# Nanobody CDR3 edits against a bacterial DUF488 protein

The target was a bacterial DUF488 domain-containing protein, of which the sequence used may represent a single domain. The binder was a nanobody (VHH) of 124 residues, numbered here sequentially along the chain and not by an antibody scheme.

Target sequence: MDKIPDHCIKFIITRFPPKWLDISKYPGTFIVKALSPSQTLLLEYKQNNDWDWYMEEFKKEMQGMSMMATLKQLEDALRVGKDICLICYEKDYTRCHRSILGQYFQNKGFQWREL

Starting nanobody: QVQLVESGGGSVQAGGSLRLSCAASGSISSFPMVAWFRQAPGKGREGVAVIGDGIRYADAVKGRFTISQDNAKNTLYLQMNSLKPEDTAMYYCAAMNIDAEGPLDSLILIMAYWGQGTQVTVSS

Predicted structure:
Amino acid sequence: MDKIPDHCIKFIITRFPPKWLDISKYPGTFIVKALSPSQTLLLEYKQNNDWDWYMEEFKKEMQGMSMMATLKQLEDALRVGKDICLICYEKDYTRCHRSILGQYFQNKGFQWREL
Amino acid sequence: QVQLVESGGGSVQAGGSLRLSCAASGSISSFPMVAWFRQAPGKGREGVAVIGDGIRYADAVKGRFTISQDNAKNTLYLQMNSLKPEDTAMYYCAAMNIDAEGPLDSLILIMAYWGQGTQVTVSS
Repeated sequence: MDKIPDHCIKFIITRFPPKWLDISKYPGTFIVKALSPSQTLLLEYKQNNDWDWYMEEFKKEMQGMSMMATLKQLEDALRVGKDICLICYEKDYTRCHRSILGQYFQNKGFQWREL
Repeated sequence: QVQLVESGGGSVQAGGSLRLSCAASGSISSFPMVAWFRQAPGKGREGVAVIGDGIRYADAVKGRFTISQDNAKNTLYLQMNSLKPEDTAMYYCAAMNIDAEGPLDSLILIMAYWGQGTQVTVSS
């Protein structure tokens, strides 16, 4: 059981979610791969295990047009009072690109909490 | 900031066809997801068809409705064939900047831009 509030719009930001996850059972839950590291970056990280390099490369990917458009729509939703939860299904949940996205939104003046 | 304007609604007898159009003020091809929704009198707004990573339809319209997009004309279409009285509703065009994978019925929660609607009435 996740401790995520029911009213929260839930975005799964894991590029390869677990096979057991059936999002059709969870209203308000979506997979948004545009907020995930590219497949290439993810696979390189899985081989080299270099967390600091991975975070810096993901920050570069965040400057891409697709992710910037997605981030802009999330900012607009937050400004009108929507609650959004980013959900990461990485094996080591303490090493997830979610923290970089959290910092982005905090720098824009939004409230951000790790659960 | 983006305006969506529907047209092509009207009255038609059961079995007939209509084609709805949605003109966008910005480039429609820039939206990763575009969709048609409808709302019948006294009911909630429901998803009809979406173009995203693929094309999906509500069960009630599969085989009868076709969603399509003409980027040269900057227009989203809904071709509606074999219309039934149950299809009577206000039809809305919608779009968003997020390419989200999720149930069609949930997409209403995250659509960013909406048109004003066009009425479709199907009489027996």

The site on the target combined strand residues (Ile9, Phe11 and Thr29 to Val32), helical residues (Ile23 to Lys25, Lys33, Ala69, Thr70, Gln73 and Leu74) and loop residues (Tyr26 to Gly28, and Lys82). The starting nanobody engaged it through CDR3, its third variable loop, where all the edits below lay.

All structures, and all judgments of whether an edit strengthened, weakened or preserved binding, were computed and not measured. Each trial was compared with the working design, meaning the best one up to that point, which was at first the starting nanobody.

## The aromatic patch and the Gln73 helix

With I98G in the binder, the complex was predicted to be far less stable. Ile98 had rested against the target's Phe11, Val32, Thr70 and Gln73, and its backbone had formed a hydrogen bond with Gln73. The glycine variant could not be placed reliably on the target. Removing the side chain probably left a hydrophobic space between strands and helix unfilled, and may also have loosened the loop. The edit was dropped.

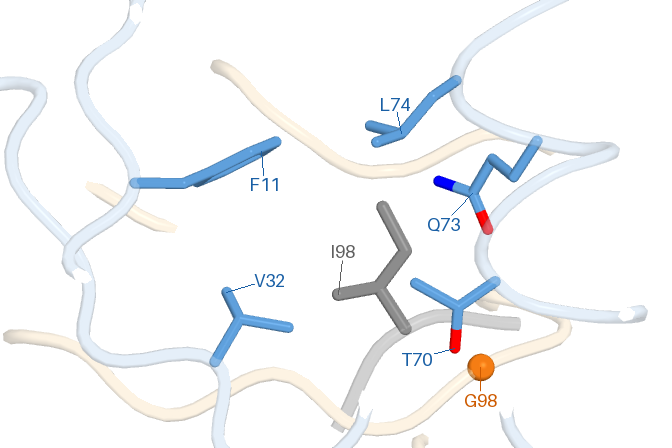
I98G, overlaid on the earlier design's pose, is shown with target Phe11, Val32, Thr70, Gln73 and Leu74, with the old side chain in gray, the new residue in orange and the target in blue. The close-ups each come from a single predicted structure, whose polar contacts are dashed; the text follows the consensus of the predictions, so the two can differ.

Against the working design, A112I likely lost on binding. The binder's Ala112 had lain against target Gln73, whereas the isoleucine variant had no dependable docked position. Isoleucine branches immediately beside the backbone and may have been awkward to fit so near the helix, although no reliable contacts were available to confirm this. Alanine was retained.

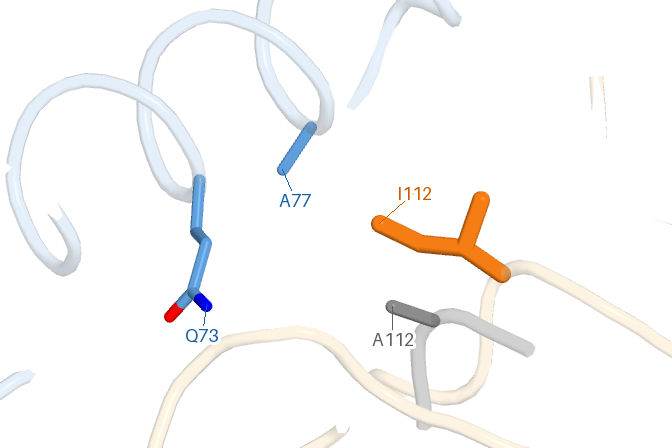
A112I is shown beside target Gln73 and Ala77.

The next variant carried I110Q, and the predicted verdict was strongly destabilizing for binding. The binder's Ile110 had sat on a nonpolar patch formed by target Ile9, Phe11 and Phe30, with its backbone hydrogen-bonded to Gln73. With glutamine, the arrangement of the complex became uncertain. Burying an amide against such a surface would cost its hydrogen bonds to water and offer little in return, which plausibly explained the loss. Ile110 stayed.

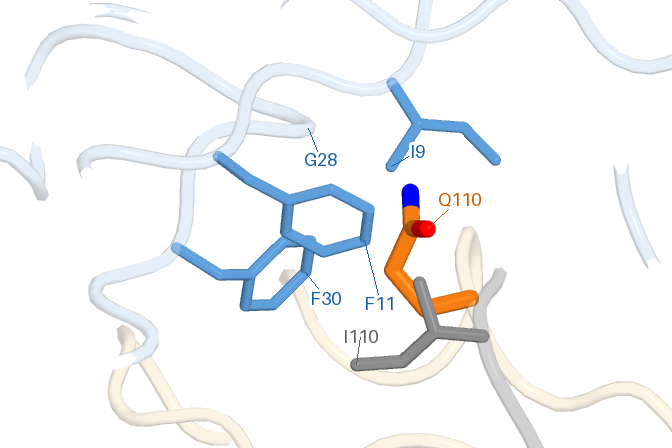
I110Q is shown with target Ile9, Phe11, Gly28 and Phe30.

## The middle of the loop, around Phe30

If the binder acquired G102M, the complex was expected to be much less stable. Gly102 had only grazed target Ile23, Thr29 and Phe30, and no trustworthy binding geometry emerged for the methionine variant. Light contact need not mean spare room. A glycine may allow a close approach, or a backbone bend that other residues adopt poorly. The edit was not kept.

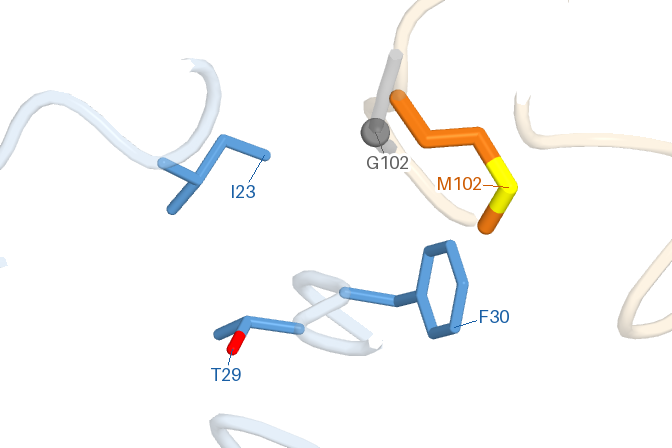
G102M is shown near target Ile23, Thr29 and Phe30.

At the same position, G102D likely lost to the working design on binding by a wide margin. Glycine's faint contacts again gave way to a complex that could not be modelled with confidence. Since a flexible nonpolar residue and a short acidic one both fared badly, the simplest inference was that the difficulty lay in having a side chain there at all. Gly102 remained.

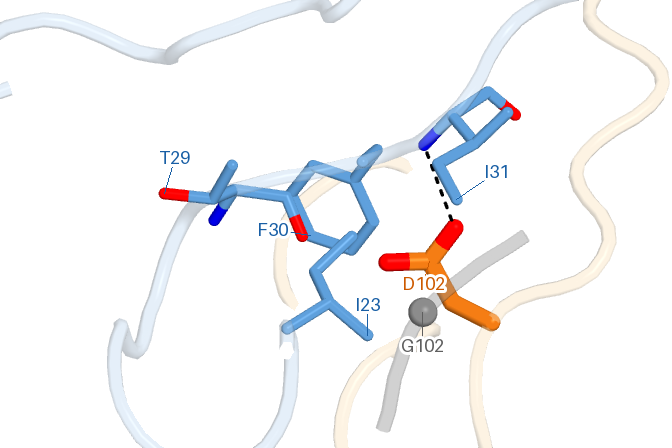
G102D is shown near target Ile23, Thr29, Phe30 and Ile31.

For L107R, the computed verdict was strongly destabilizing for binding. The binder's Leu107 had helped Ala100, Ser106 and Ile110 cover the target's Phe30, and the arginine variant had no well-defined position on the target. Arginine can interact favorably with aromatic rings, but here its length and charge probably disrupted a compact, largely nonpolar cluster. Leucine was retained.

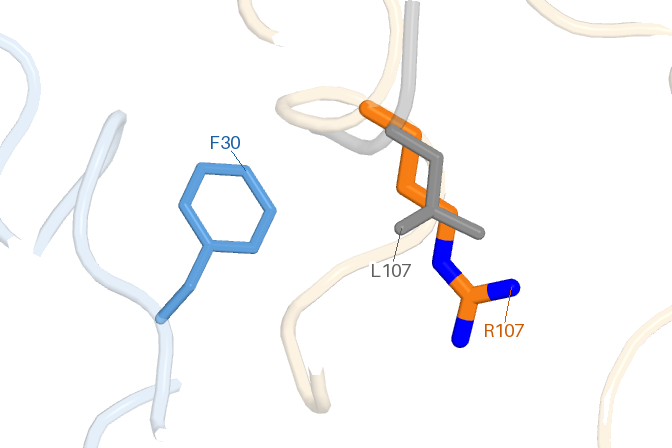
L107R is shown with target Phe30.

## The loop segment from residue 98 to residue 103

With D99E, the complex was predicted to be about as stable as before. The binder's Asp99 had made only marginal contact with target Ile31, Val32 and Lys33, and glutamate did the same. The longer side chain preserved the negative charge but formed no salt bridge with the lysine, consistent with a position at the margin of the interface. The working design was unchanged.

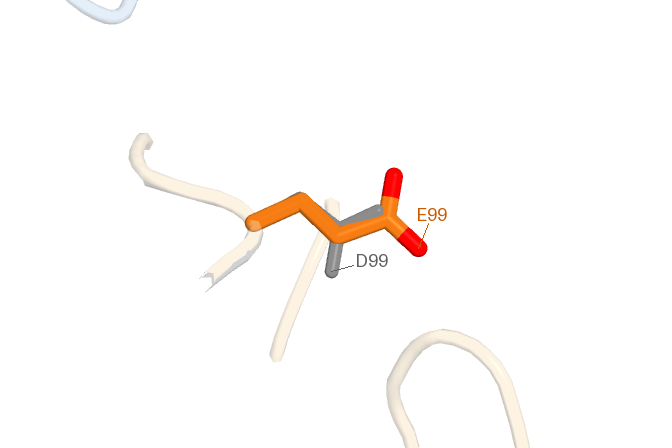
D99E is shown, with no target residue near enough to be drawn.

Compared with the working design, E101T likely tied on binding. The binder's Glu101 had formed a backbone-to-backbone hydrogen bond with target Ile31, leaned against that residue and made a salt bridge with Lys33. Threonine kept only the backbone bond, and the binder's Asn97 also ceased to rest against Gln73. The tie suggested that the lost contacts contributed little, as is common for salt bridges exposed to water. The edit was not carried forward.

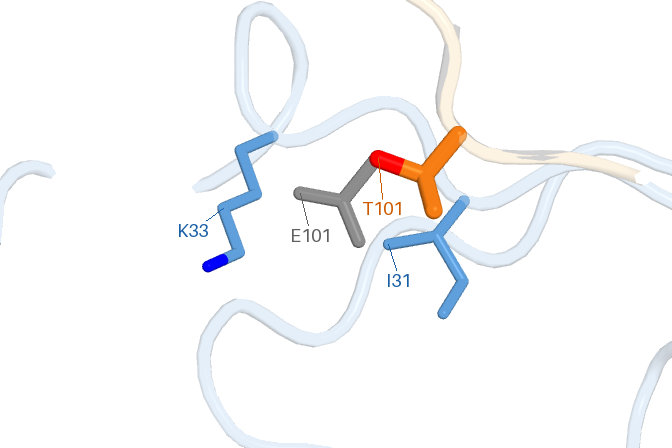
E101T is shown with target Ile31 and Lys33.

Another variant carried I98M, which was predicted to be stabilizing for binding. Like isoleucine, methionine lay against target Phe11, Thr70 and Gln73. It also reached Leu74, while the Val32 contact and the backbone hydrogen bond to Gln73 were absent from this model. A longer, unbranched nonpolar chain probably fitted the space beside the helix better. Together with the glycine result, this suggested that the position rewarded hydrophobic filling. The variant became the working design.

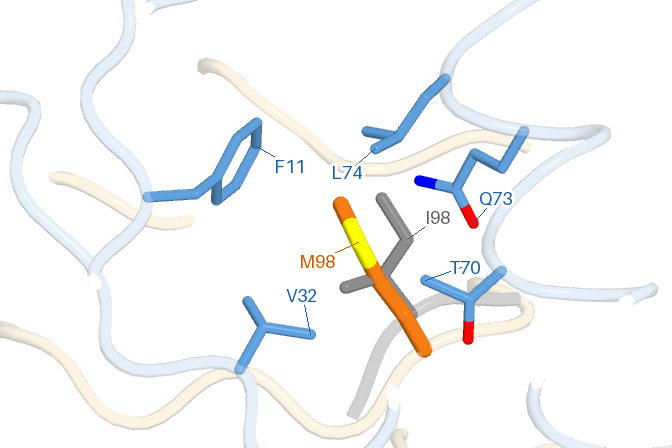
I98M is shown among target Phe11, Val32, Thr70, Gln73 and Leu74.

Adding E101L to that design was expected to make the complex less stable. In the Met98 background, Glu101 was modelled with only its backbone hydrogen bond to target Ile31. Leucine preserved the bond and added side-chain contact with Ile31, while the binder's Ser106 gained a hydrogen bond to the backbone of target Gly28. These gains did not explain the poorer outcome. As threonine had been tolerated earlier, the position may simply have preferred a polar residue. Glu101 was kept.

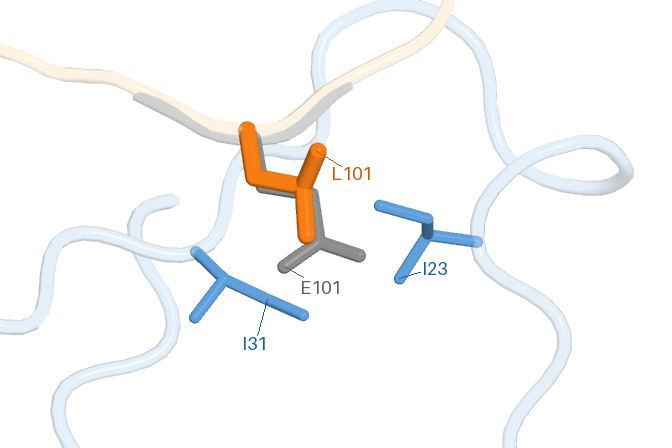
E101L is shown with target Ile23 and Ile31.

Against the working design, P103R likely won on binding. The binder's Pro103 had rested on target Ser24 alone. Arginine extended along Ser24, Tyr26 and Pro27 and formed a hydrogen bond with the Ser24 backbone. Elsewhere, the binder's Ser106 gained a hydrogen bond to the Gly28 backbone, and Ile110 lost contact with target Ile9.

Arginine probably suited this edge of the site because its long stem could lie along the surface while it donated a hydrogen bond to an exposed carbonyl. The Ser106 bond was a less convincing explanation, having also appeared with E101L. P103R joined I98M in the working design.

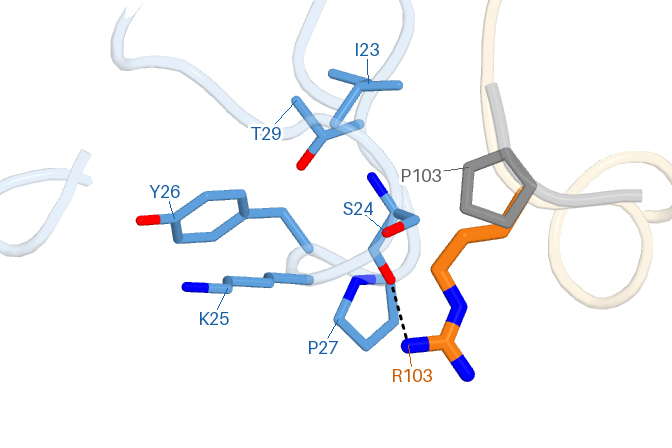
P103R is shown with target Ile23, Ser24, Lys25, Tyr26, Pro27 and Thr29.

## The flanks of the CDR3 loop

For I110V, the predicted verdict was neutral for binding. Valine reproduced the contacts that Ile110 made in the working design, lying against target Phe11 and Phe30 and keeping the backbone hydrogen bond to Gln73. A slightly shorter branched aliphatic residue apparently covered the rings adequately. With no advantage to the edit, Ile110 stayed.

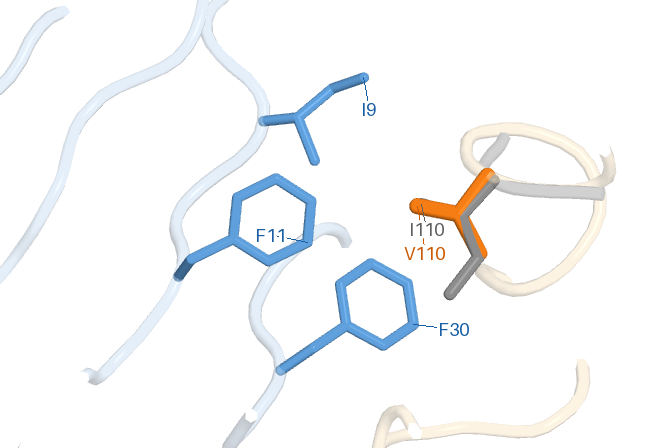
I110V is shown with target Ile9, Phe11 and Phe30.

If the binder instead acquired I110Y, the complex was expected to be far less stable. In place of isoleucine's fit against target Phe11 and Phe30, there was no convincing bound arrangement. Tyrosine was probably too bulky, and its hydroxyl may have lacked a partner. Taken with glutamine and valine, the result pointed to a need for a compact nonpolar side chain. The edit was discarded.

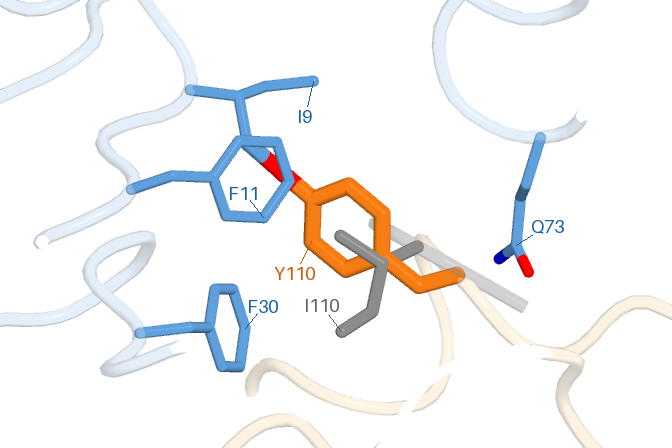
I110Y is shown with target Ile9, Phe11, Phe30 and Gln73.

Relative to the working design, D99L likely came out ahead on binding. Leucine only brushed target Ile31 and Val32 and lacked aspartate's faint contact with Lys33, so the main changes lay among its neighbors. The binder's Met96 came to rest against Gln73, Met98 formed a backbone hydrogen bond with Gln73, and Glu101 regained its salt bridge with Lys33. Meanwhile, contacts present in the working design between Met98 and Val32 and between Glu101 and Ile31 were lost.

Direct contact did not account for the gain. Because glutamate had been neutral here, removing the charge or adding nonpolar bulk may have helped the loop settle differently. D99L was carried forward with I98M and P103R.

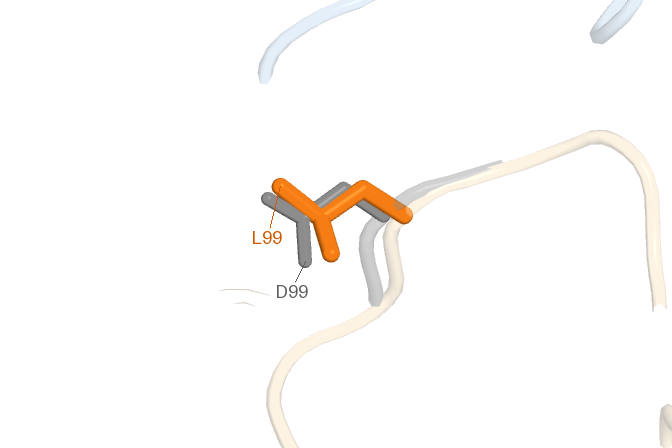
D99L is shown, with no target residue lying within drawing range.

The variant carrying A112L was computed to be neutral for binding. Leucine lay against target Gln73 as alanine had, while the binder's Met98 lost its backbone hydrogen bond to that residue. The tie showed that size alone was unlikely to explain the earlier isoleucine result. Leucine branches farther from the backbone, which may have mattered, although the two edits were made in different backgrounds. Ala112 was retained.

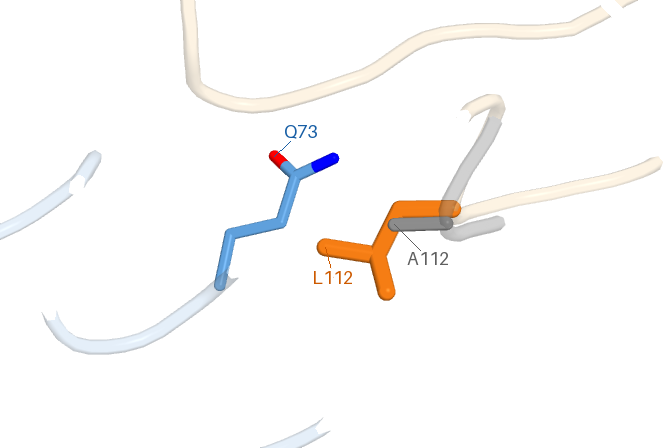
A112L is shown beside target Gln73.

With L109I, the complex was predicted to remain about as stable as before. The binder's Leu109 had formed a hydrogen bond through its backbone with target Lys82. Isoleucine kept this bond and added contact with Phe30, but the extra contact brought no evident benefit, perhaps because other residues already covered the ring. The edit was not adopted.

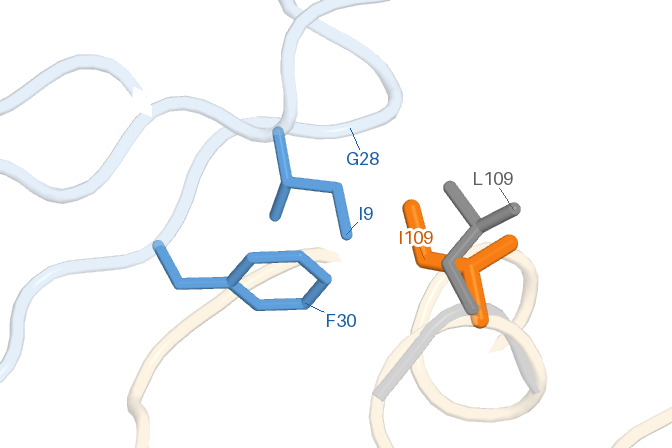
L109I is shown with target Ile9, Gly28 and Phe30.

## The complete interface

The best design overall was the starting nanobody with I98M/D99L/P103R. It was predicted to bind far better than the start, although confidence in its modelled interface was only moderate.

Final nanobody: QVQLVESGGGSVQAGGSLRLSCAASGSISSFPMVAWFRQAPGKGREGVAVIGDGIRYADAVKGRFTISQDNAKNTLYLQMNSLKPEDTAMYYCAAMNMLAEGRLDSLILIMAYWGQGTQVTVSS

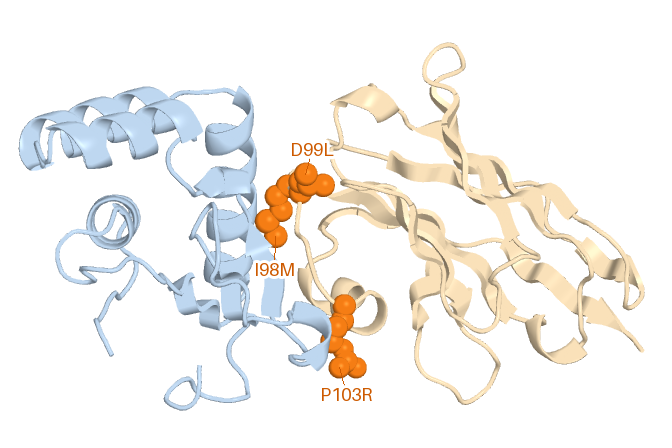
The whole final complex is shown with the target in pale blue, the binder in pale orange and the side chains that differ from the start as orange spheres.

The predictions favored a binder that covered the target's Phe11 and Phe30 with well-fitted aliphatic side chains. At binder position 98, this meant methionine, reaching from Phe11 to Thr70, Gln73 and Leu74. It also meant isoleucine or valine at 110, and leucine at 107 beside Ala100 and Ser106. Around this core, the binder's backbone formed hydrogen bonds with target Gln73 from residues 97, 98 and 110, with Ile31 from 101, and with Lys82 from 109.

At the edges, the predictions favored arginine at binder position 103, along target Ser24 to Pro27, and leucine over an acidic residue at 99. They supported glycine at 102 and a polar residue at 101, where the Lys33 salt bridge appeared dispensable, and they tolerated leucine or isoleucine at 109 and alanine or leucine at 112. They argued against removing the side chain at 98, adding one at 102, placing arginine at 107 or a polar or bulky aromatic residue at 110, and using leucine at 101 or isoleucine at 112.